Target, a cation transporter from Rhodospirillales: MTRTPLIVTHSLSFNGIGVEAATAALAALGGGADIDAESRGTRLIIRYDLHRLRLDDIEKAMVRAGGLPAGGIFEKVRRSWIRFTDDNRLNNAEAPSHGCCNRPPGGK

Starting minibinder: SPRARRREFLRFVRRFAREKDLSEEEREALAIAIAIFALLEEGELDEEEREELLEMARDFLEMMQRHPERFREFMAAPEFIEMFEAFIRQ

Structure prediction before any mutation:
């Protein structure tokens, strides 16, 4: 039995990969992510289910297909923000009735 | 000036992080806010990137207001909220 999907949509930039290759890369994850729209330049509007996938999974799939996450400090901050807000959405969707959680630290 | 305001904000944030018992989530949120403000002040941003950073900062405030129990130390410090809002408005 699968949980109700927790869908997020983010604009993500990858150099060196076209929309067809990106679609195939996401399909190789076995479901839970797709391209909602192509925006401008290297930006893709990607939807994914937080109960199945995290941003790191998306990025790994793109790298395997020959893409490279856009570099620079702006893109690093944007990805950190996405990770933080994704964590927040998961925490809100799965908050225990007691409101007490002891989370392991994230990777450093 | 904007630089003076940013420097004052960063000084406040460093003192705040030292004196308050921030949760892991609050510490992560603070680090991201610092990075956003550093980019807005000193980054070489095009217009679209700058607008995205300002939107992220506004979303950060909104998120704290929607979940005050998760951001208890921030919400208990009105001077933090006031300084943050003033920084965004420039």

Every structure and outcome below is a computed prediction, with no experiment to confirm it.

## Step 1

Problem: By your best estimate, does Glu28Leu + Ile32Asp + Leu45Met in the binder strengthen, weaken or preserve binding?

Solution: It greatly weakens predicted binding, leaving no reliable pose. In helix 2, binder Glu28 lies against target Phe84, and Ile32 against target Ser80, Trp81 and Phe84; the binder's loop residue Leu45 only grazes target Phe74. Burying a charged aspartate beside aromatic rings is a likely cost, though it is not tested alone. The starting design remains the running best.

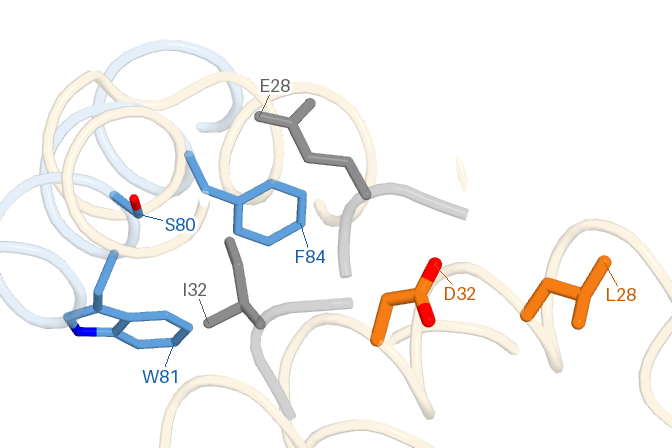
Ile32Asp and Glu28Leu overlaid on the earlier pose near target Trp81 and Phe84, with old side chains gray, new ones orange and target residues blue. In every panel, a dashed line is a polar contact in that particular model; some don't hold up in repeat predictions, and the text doesn't count them.

## Step 2

Problem: Does the Glu25Ile + Glu28Asp + Glu52Arg variant outperform the running best at binding?

Solution: No, it is predicted to underperform badly and is discarded. Binder Glu25 and Glu28 originally meet target Phe84, while Glu52 in helix 3 touches target Phe74 and forms a salt bridge with target Arg43. An arginine could turn that attraction into repulsion, but no dependable pose emerges to show it.

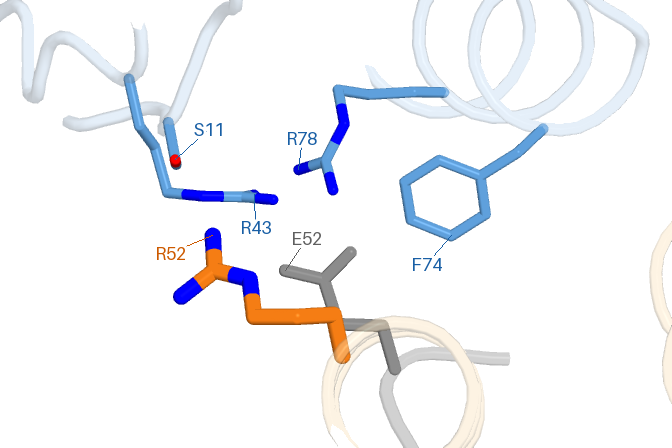
Glu52Arg with target Arg43, Phe74 and Arg78.

## Step 3

Problem: Does Ala35Gln make the binder–target association less stable?

Solution: No, modelled stability is about the same. This helix 2 position rests on target Val77 as either alanine or glutamine. It seems to have room for a longer polar side chain without profiting from it, so the running best keeps alanine.

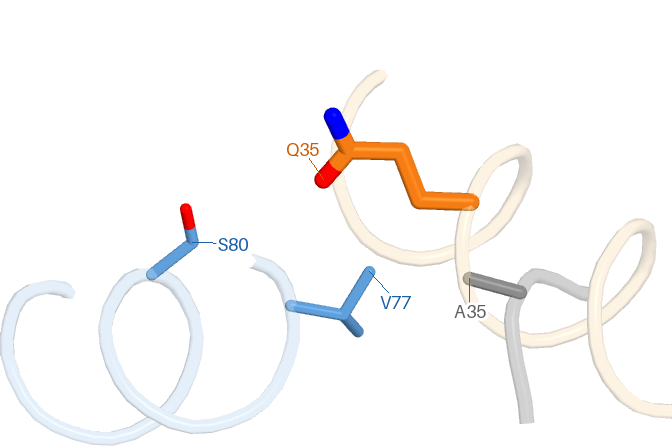
Ala35Gln beside target Val77 and Ser80.

## Step 4

Problem: Indicate whether Phe71Leu raises, lowers or preserves binding.

Solution: It sharply lowers predicted binding. Binder Phe71 reaches from a loop to target Phe84, and with leucine the binder can no longer be placed with confidence. Since leucine is also hydrophobic, the ring's size or flat shape probably matters. Phenylalanine stays.

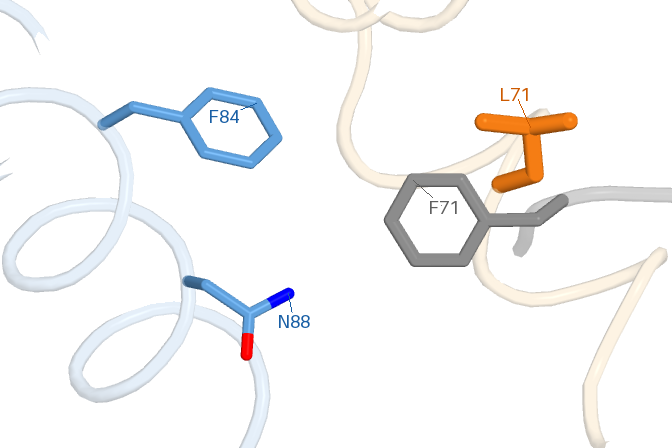
Phe71Leu overlaid on the earlier pose near target Phe84 and Asn88.

## Step 5

Problem: Would you estimate that Glu28Val + Ala35Met + Ile36Phe strengthens, weakens or preserves binding?

Solution: It weakens binding greatly, by the computed estimate, and is dropped. Along helix 2, binder Glu28 contacts target Phe84, Ala35 contacts target Val77, and Ile36 just brushes that valine. Two larger neighbors might crowd Val77, but the new pose is too uncertain to assign blame.

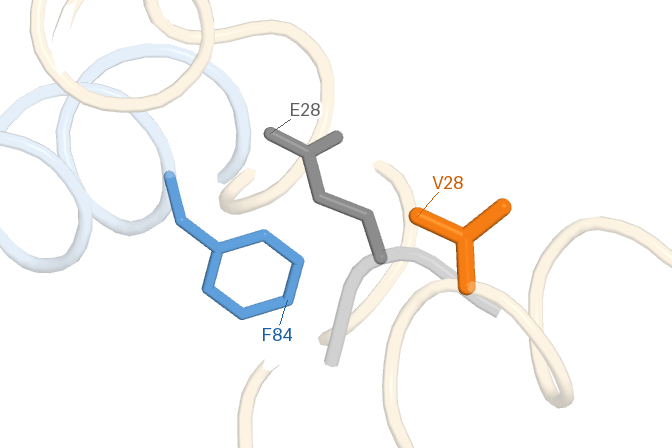
Glu28Val overlaid on the earlier pose beside target Phe84.

## Step 6

Problem: Does the His67Asn variant outperform the running best?

Solution: No, they are predicted to perform alike, and histidine stays. In a binder loop, His67 hydrogen-bonds to target Asn92, whereas the shorter asparagine only skims target Asn88 and Asn92. That bond apparently contributes little.

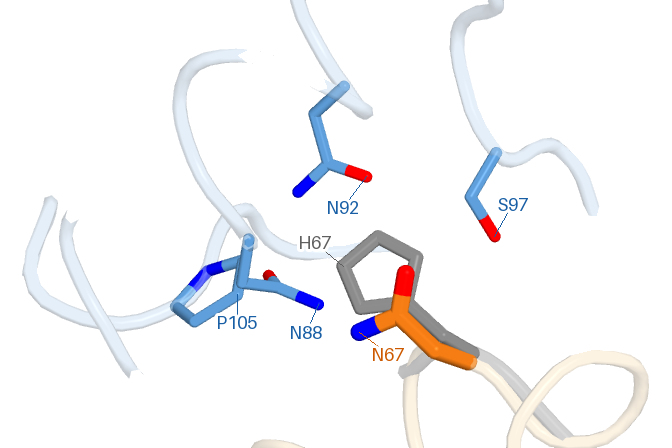
His67Asn near target Asn88 and Asn92, with the old binder overlaid on the new pose.

## Step 7

Problem: Does Glu25Ile + Glu28Ile + Phe71Met make the association less stable?

Solution: Yes, the modelled association becomes far less stable, with no trustworthy pose, and the variant is set aside. All three original binder residues touch target Phe84. Losing the Phe71 ring is a plausible cause, as in step 4, though the isoleucines may contribute.

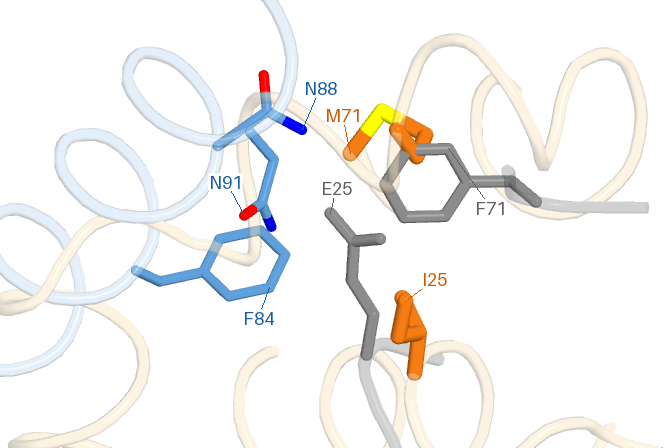
Phe71Met and Glu25Ile overlaid on the earlier pose near target Phe84, Asn88 and Asn91.

## Step 8

Problem: Indicate whether Glu25Leu raises, lowers or preserves binding.

Solution: It preserves predicted binding. Leucine leans from helix 2 onto target Phe84, as glutamate does. Glutamate's carbon stem may already supply the packing needed here, and the running best retains it.

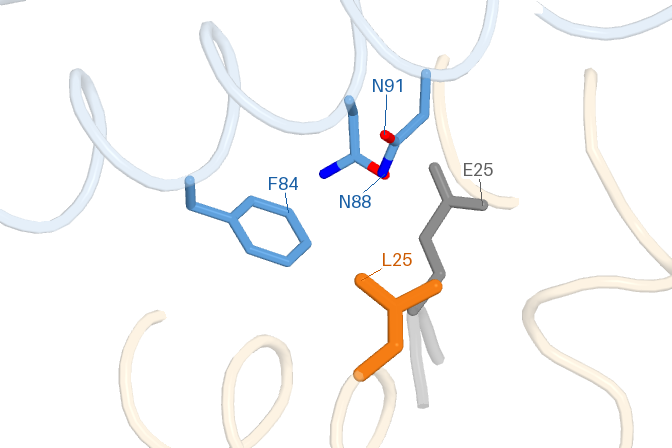
Glu25Leu with target Phe84, Asn88 and Asn91.

## Step 9

Problem: What is your best estimate for Glu49Lys + Glu52Asp + Phe60Tyr: stronger, weaker or unchanged binding?

Solution: Much weaker, by this prediction, so none is kept. In helix 3, binder Glu49 and Glu52 lie against target Phe74, Glu52 pairs with target Arg43, and Phe60 meets target Trp81. The variant has no clear placement. Added positive charge, a shortened salt-bridge partner or a buried hydroxyl could each be responsible.

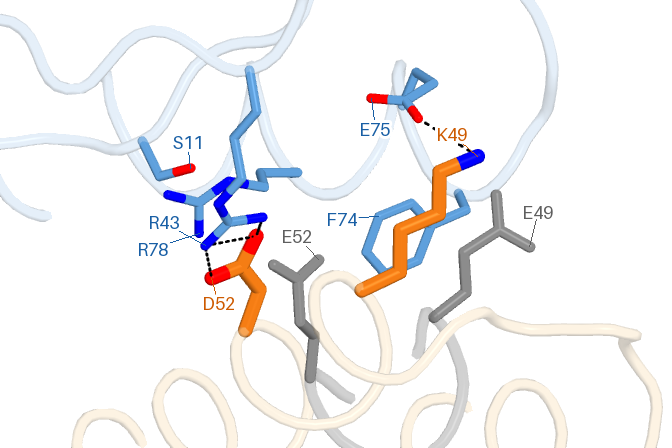
Glu52Asp and Glu49Lys with target Arg43, Phe74, Glu75 and Arg78.

## Step 10

Problem: Does Ile32Tyr + Glu49Trp + Glu52Gln outperform the running best at binding?

Solution: No, it underperforms by a wide predicted margin and is discarded, its pose unresolved. Large rings may not fit where binder Ile32 meets target Ser80, Trp81 and Phe84, or where binder Glu49 meets target Phe74. Glutamine also lacks the charge for a salt bridge to target Arg43.

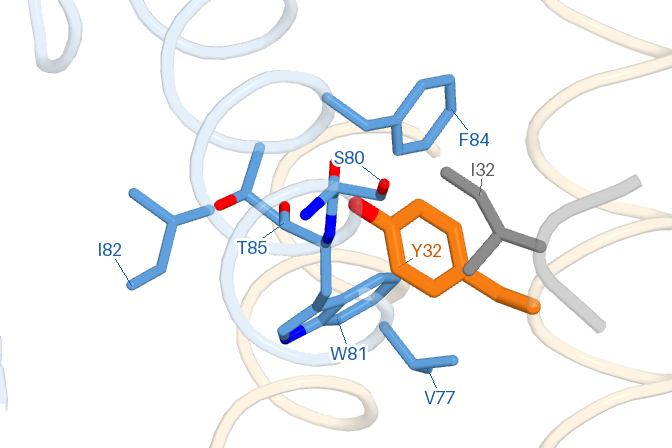
Ile32Tyr overlaid on the earlier pose near target Ser80, Trp81 and Phe84.

## Step 11

Problem: Does Leu53Tyr + Phe60Trp + Phe71Leu destabilize the association?

Solution: Yes, it is predicted to be far less stable, without a reliable pose, and the running best stands. The original binder residues contact target Phe74, Trp81 and Phe84, respectively. Phe71Leu is already very damaging alone, so little can be learned about the two enlargements in helix 3.

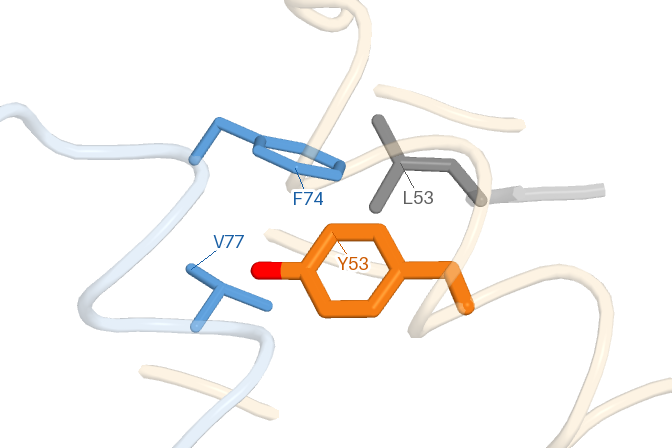
Leu53Tyr overlaid on the earlier pose near target Phe74 and Val77.

## Step 12

Problem: Indicate whether Glu25Lys + Ala35Pro + Glu52Arg raises, lowers or preserves binding.

Solution: It lowers computed binding steeply and is dropped, with its contacts uncertain. Proline may distort binder helix 2 where it faces target Val77, and binder Arg52 again reverses the charge opposite target Arg43. The effect of lysine near target Phe84 cannot be separated from these.

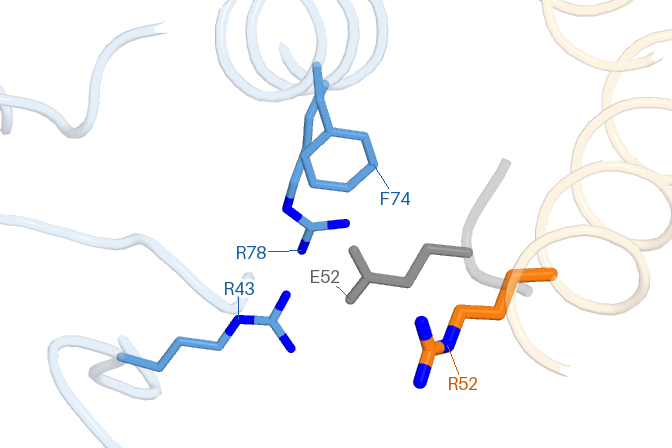
Glu52Arg overlaid on the earlier pose near target Arg43, Phe74 and Arg78.

## Step 13

Problem: Do you expect Leu39Tyr to strengthen, weaken or preserve binding?

Solution: It weakens binding severely, by this prediction. Binder Leu39 in helix 2 nestles against target Ile73 and Val77, while tyrosine yields no convincing pose. A rigid ring with a polar tip probably fits this aliphatic patch poorly. Leucine stays.

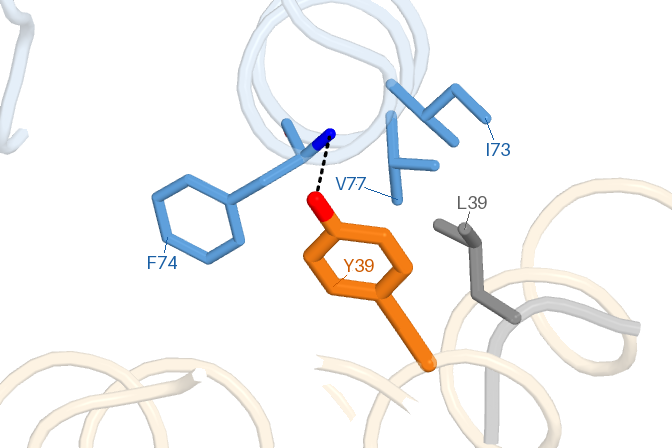
Leu39Tyr with target Ile73, Phe74 and Val77.

## Step 14

Problem: Does the Ile36Met variant outperform the running best?

Solution: Yes, it is predicted to outperform, and it becomes the running best. In helix 2, binder Ile36 hardly reaches target Val77, but methionine settles against target Trp81. Its longer, flexible chain and polarizable sulfur plausibly suit the indole ring. Elsewhere, binder Leu45 gains contact with target Phe74 as Leu53 loses it, and binder Asp59 leaves target Trp81.

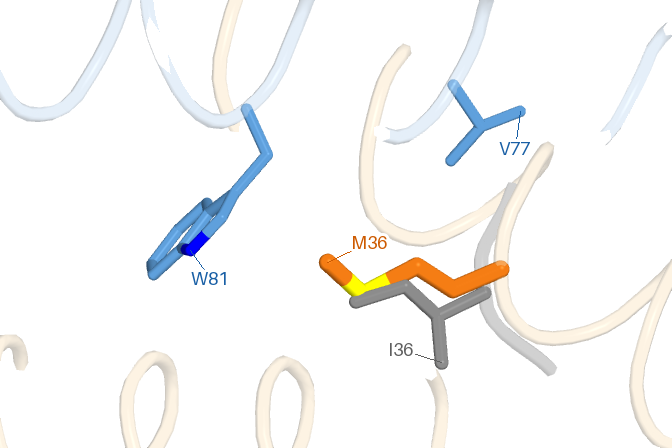
Ile36Met with target Val77 and Trp81.

## Step 15

Problem: Does adding Lys20Pro + Glu28Gln + Ala35Gly make the association less stable?

Solution: No, the modelled association becomes more stable, and all three join Met36 in the running best. Binder Gln28 keeps the contact with target Phe84 while removing a negative charge near target Asp87, which may relieve repulsion. Binder Gly35 trades alanine's packing for a light touch on target Ile73 and Val77, and loop position 20 has no lasting contact before or after. No single mutation can be credited.

Binder Asp59 also returns to target Trp81, and binder Arg70 hydrogen-bonds to target Asn88 as Glu25 loses such a bond. Binder Met56 and Met63 lose contact with target Arg78 and Trp81, respectively.

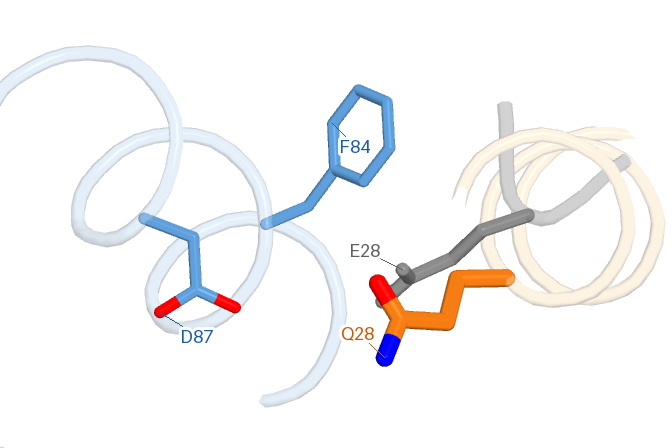
Glu28Gln with target Phe84 and Asp87.

## Step 16

Problem: Indicate whether Ile32Thr + Leu40Ile + Met63Leu raises, lowers or preserves binding.

Solution: It lowers predicted binding greatly and is not kept. Binder Thr32 hydrogen-bonds to target Ser80 and still meets Trp81, but loses target Phe84, which binder Phe60 now touches. Binder Leu63 in helix 3 retains methionine's contacts with target Phe84 and Asn88, and position 40 in helix 2 stays off the interface. The likeliest reading is that a hydrogen bond cannot replace isoleucine's hydrophobic packing, though the mutations are not separated.

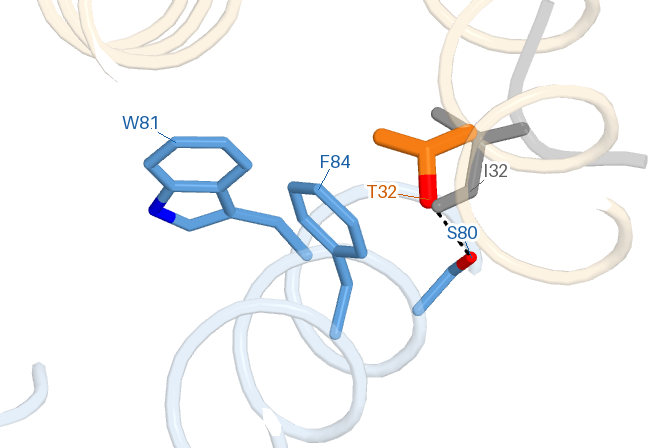
Ile32Thr with target Ser80, Trp81 and Phe84.

## Step 17

Problem: By your best estimate, does Leu39Ala + Leu45Phe + Met63Arg strengthen, weaken or preserve binding?

Solution: It greatly weakens computed binding, gives no dependable pose and is discarded. Alanine removes most of the binder side chain covering target Ile73, Phe74 and Val77. Phenylalanine adds bulk to the loop beside target Phe74, and arginine brings charge to where methionine meets target Phe84 and Asn88. Any of these could hurt.

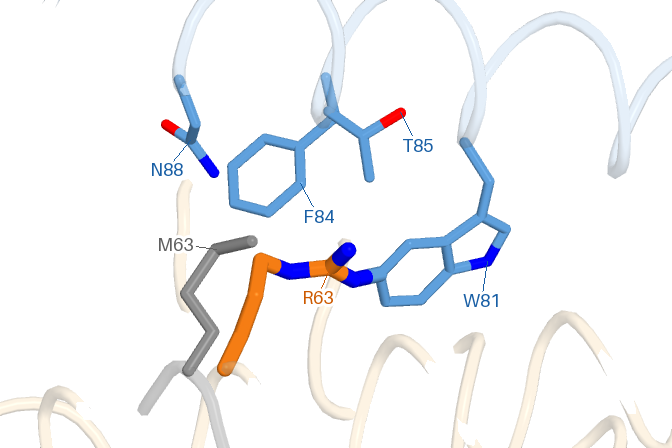
Met63Arg with target Trp81, Phe84, Thr85 and Asn88.

## What the target wants

The best design overall carries Lys20Pro + Glu28Gln + Ala35Gly + Ile36Met. It has a confidently modelled interface and is predicted to bind far better than the start.

Final sequence: SPRARRREFLRFVRRFAREPDLSEEERQALAIAIGMFALLEEGELDEEEREELLEMARDFLEMMQRHPERFREFMAAPEFIEMFEAFIRQ

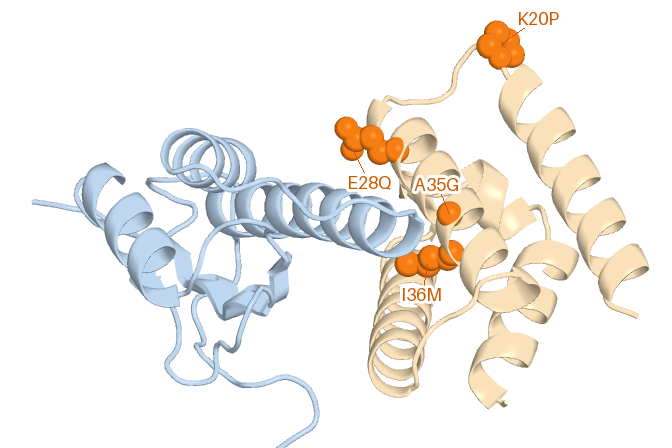
The final complex, with the target pale blue, the binder pale orange and side chains that differ from the start as orange spheres.

The predictions favor closely fitted hydrophobic cover for the target's helical face of Ile73, Phe74, Val77, Trp81 and Phe84. Single mutations give the clearest preferences on the binder: methionine over isoleucine at 36, leucine over tyrosine at 39, and phenylalanine over leucine at 71. Combined mutations suggest keeping isoleucine at 32, and binder Met56, Phe60 and Met63 extend the same surface.

Around it, the favored design places neutral Gln28 near target Asp87, pairs Glu48 and Glu52 with target Arg43 and Arg78, respectively, and hydrogen-bonds Arg70 to target Asn88. Binder positions 25, 35 and 67 tolerate some change. On the less certain evidence of combined mutations, the predictions favor avoiding polar or bulky residues at 32, proline within helix 2, and replacement of the glutamate at 52.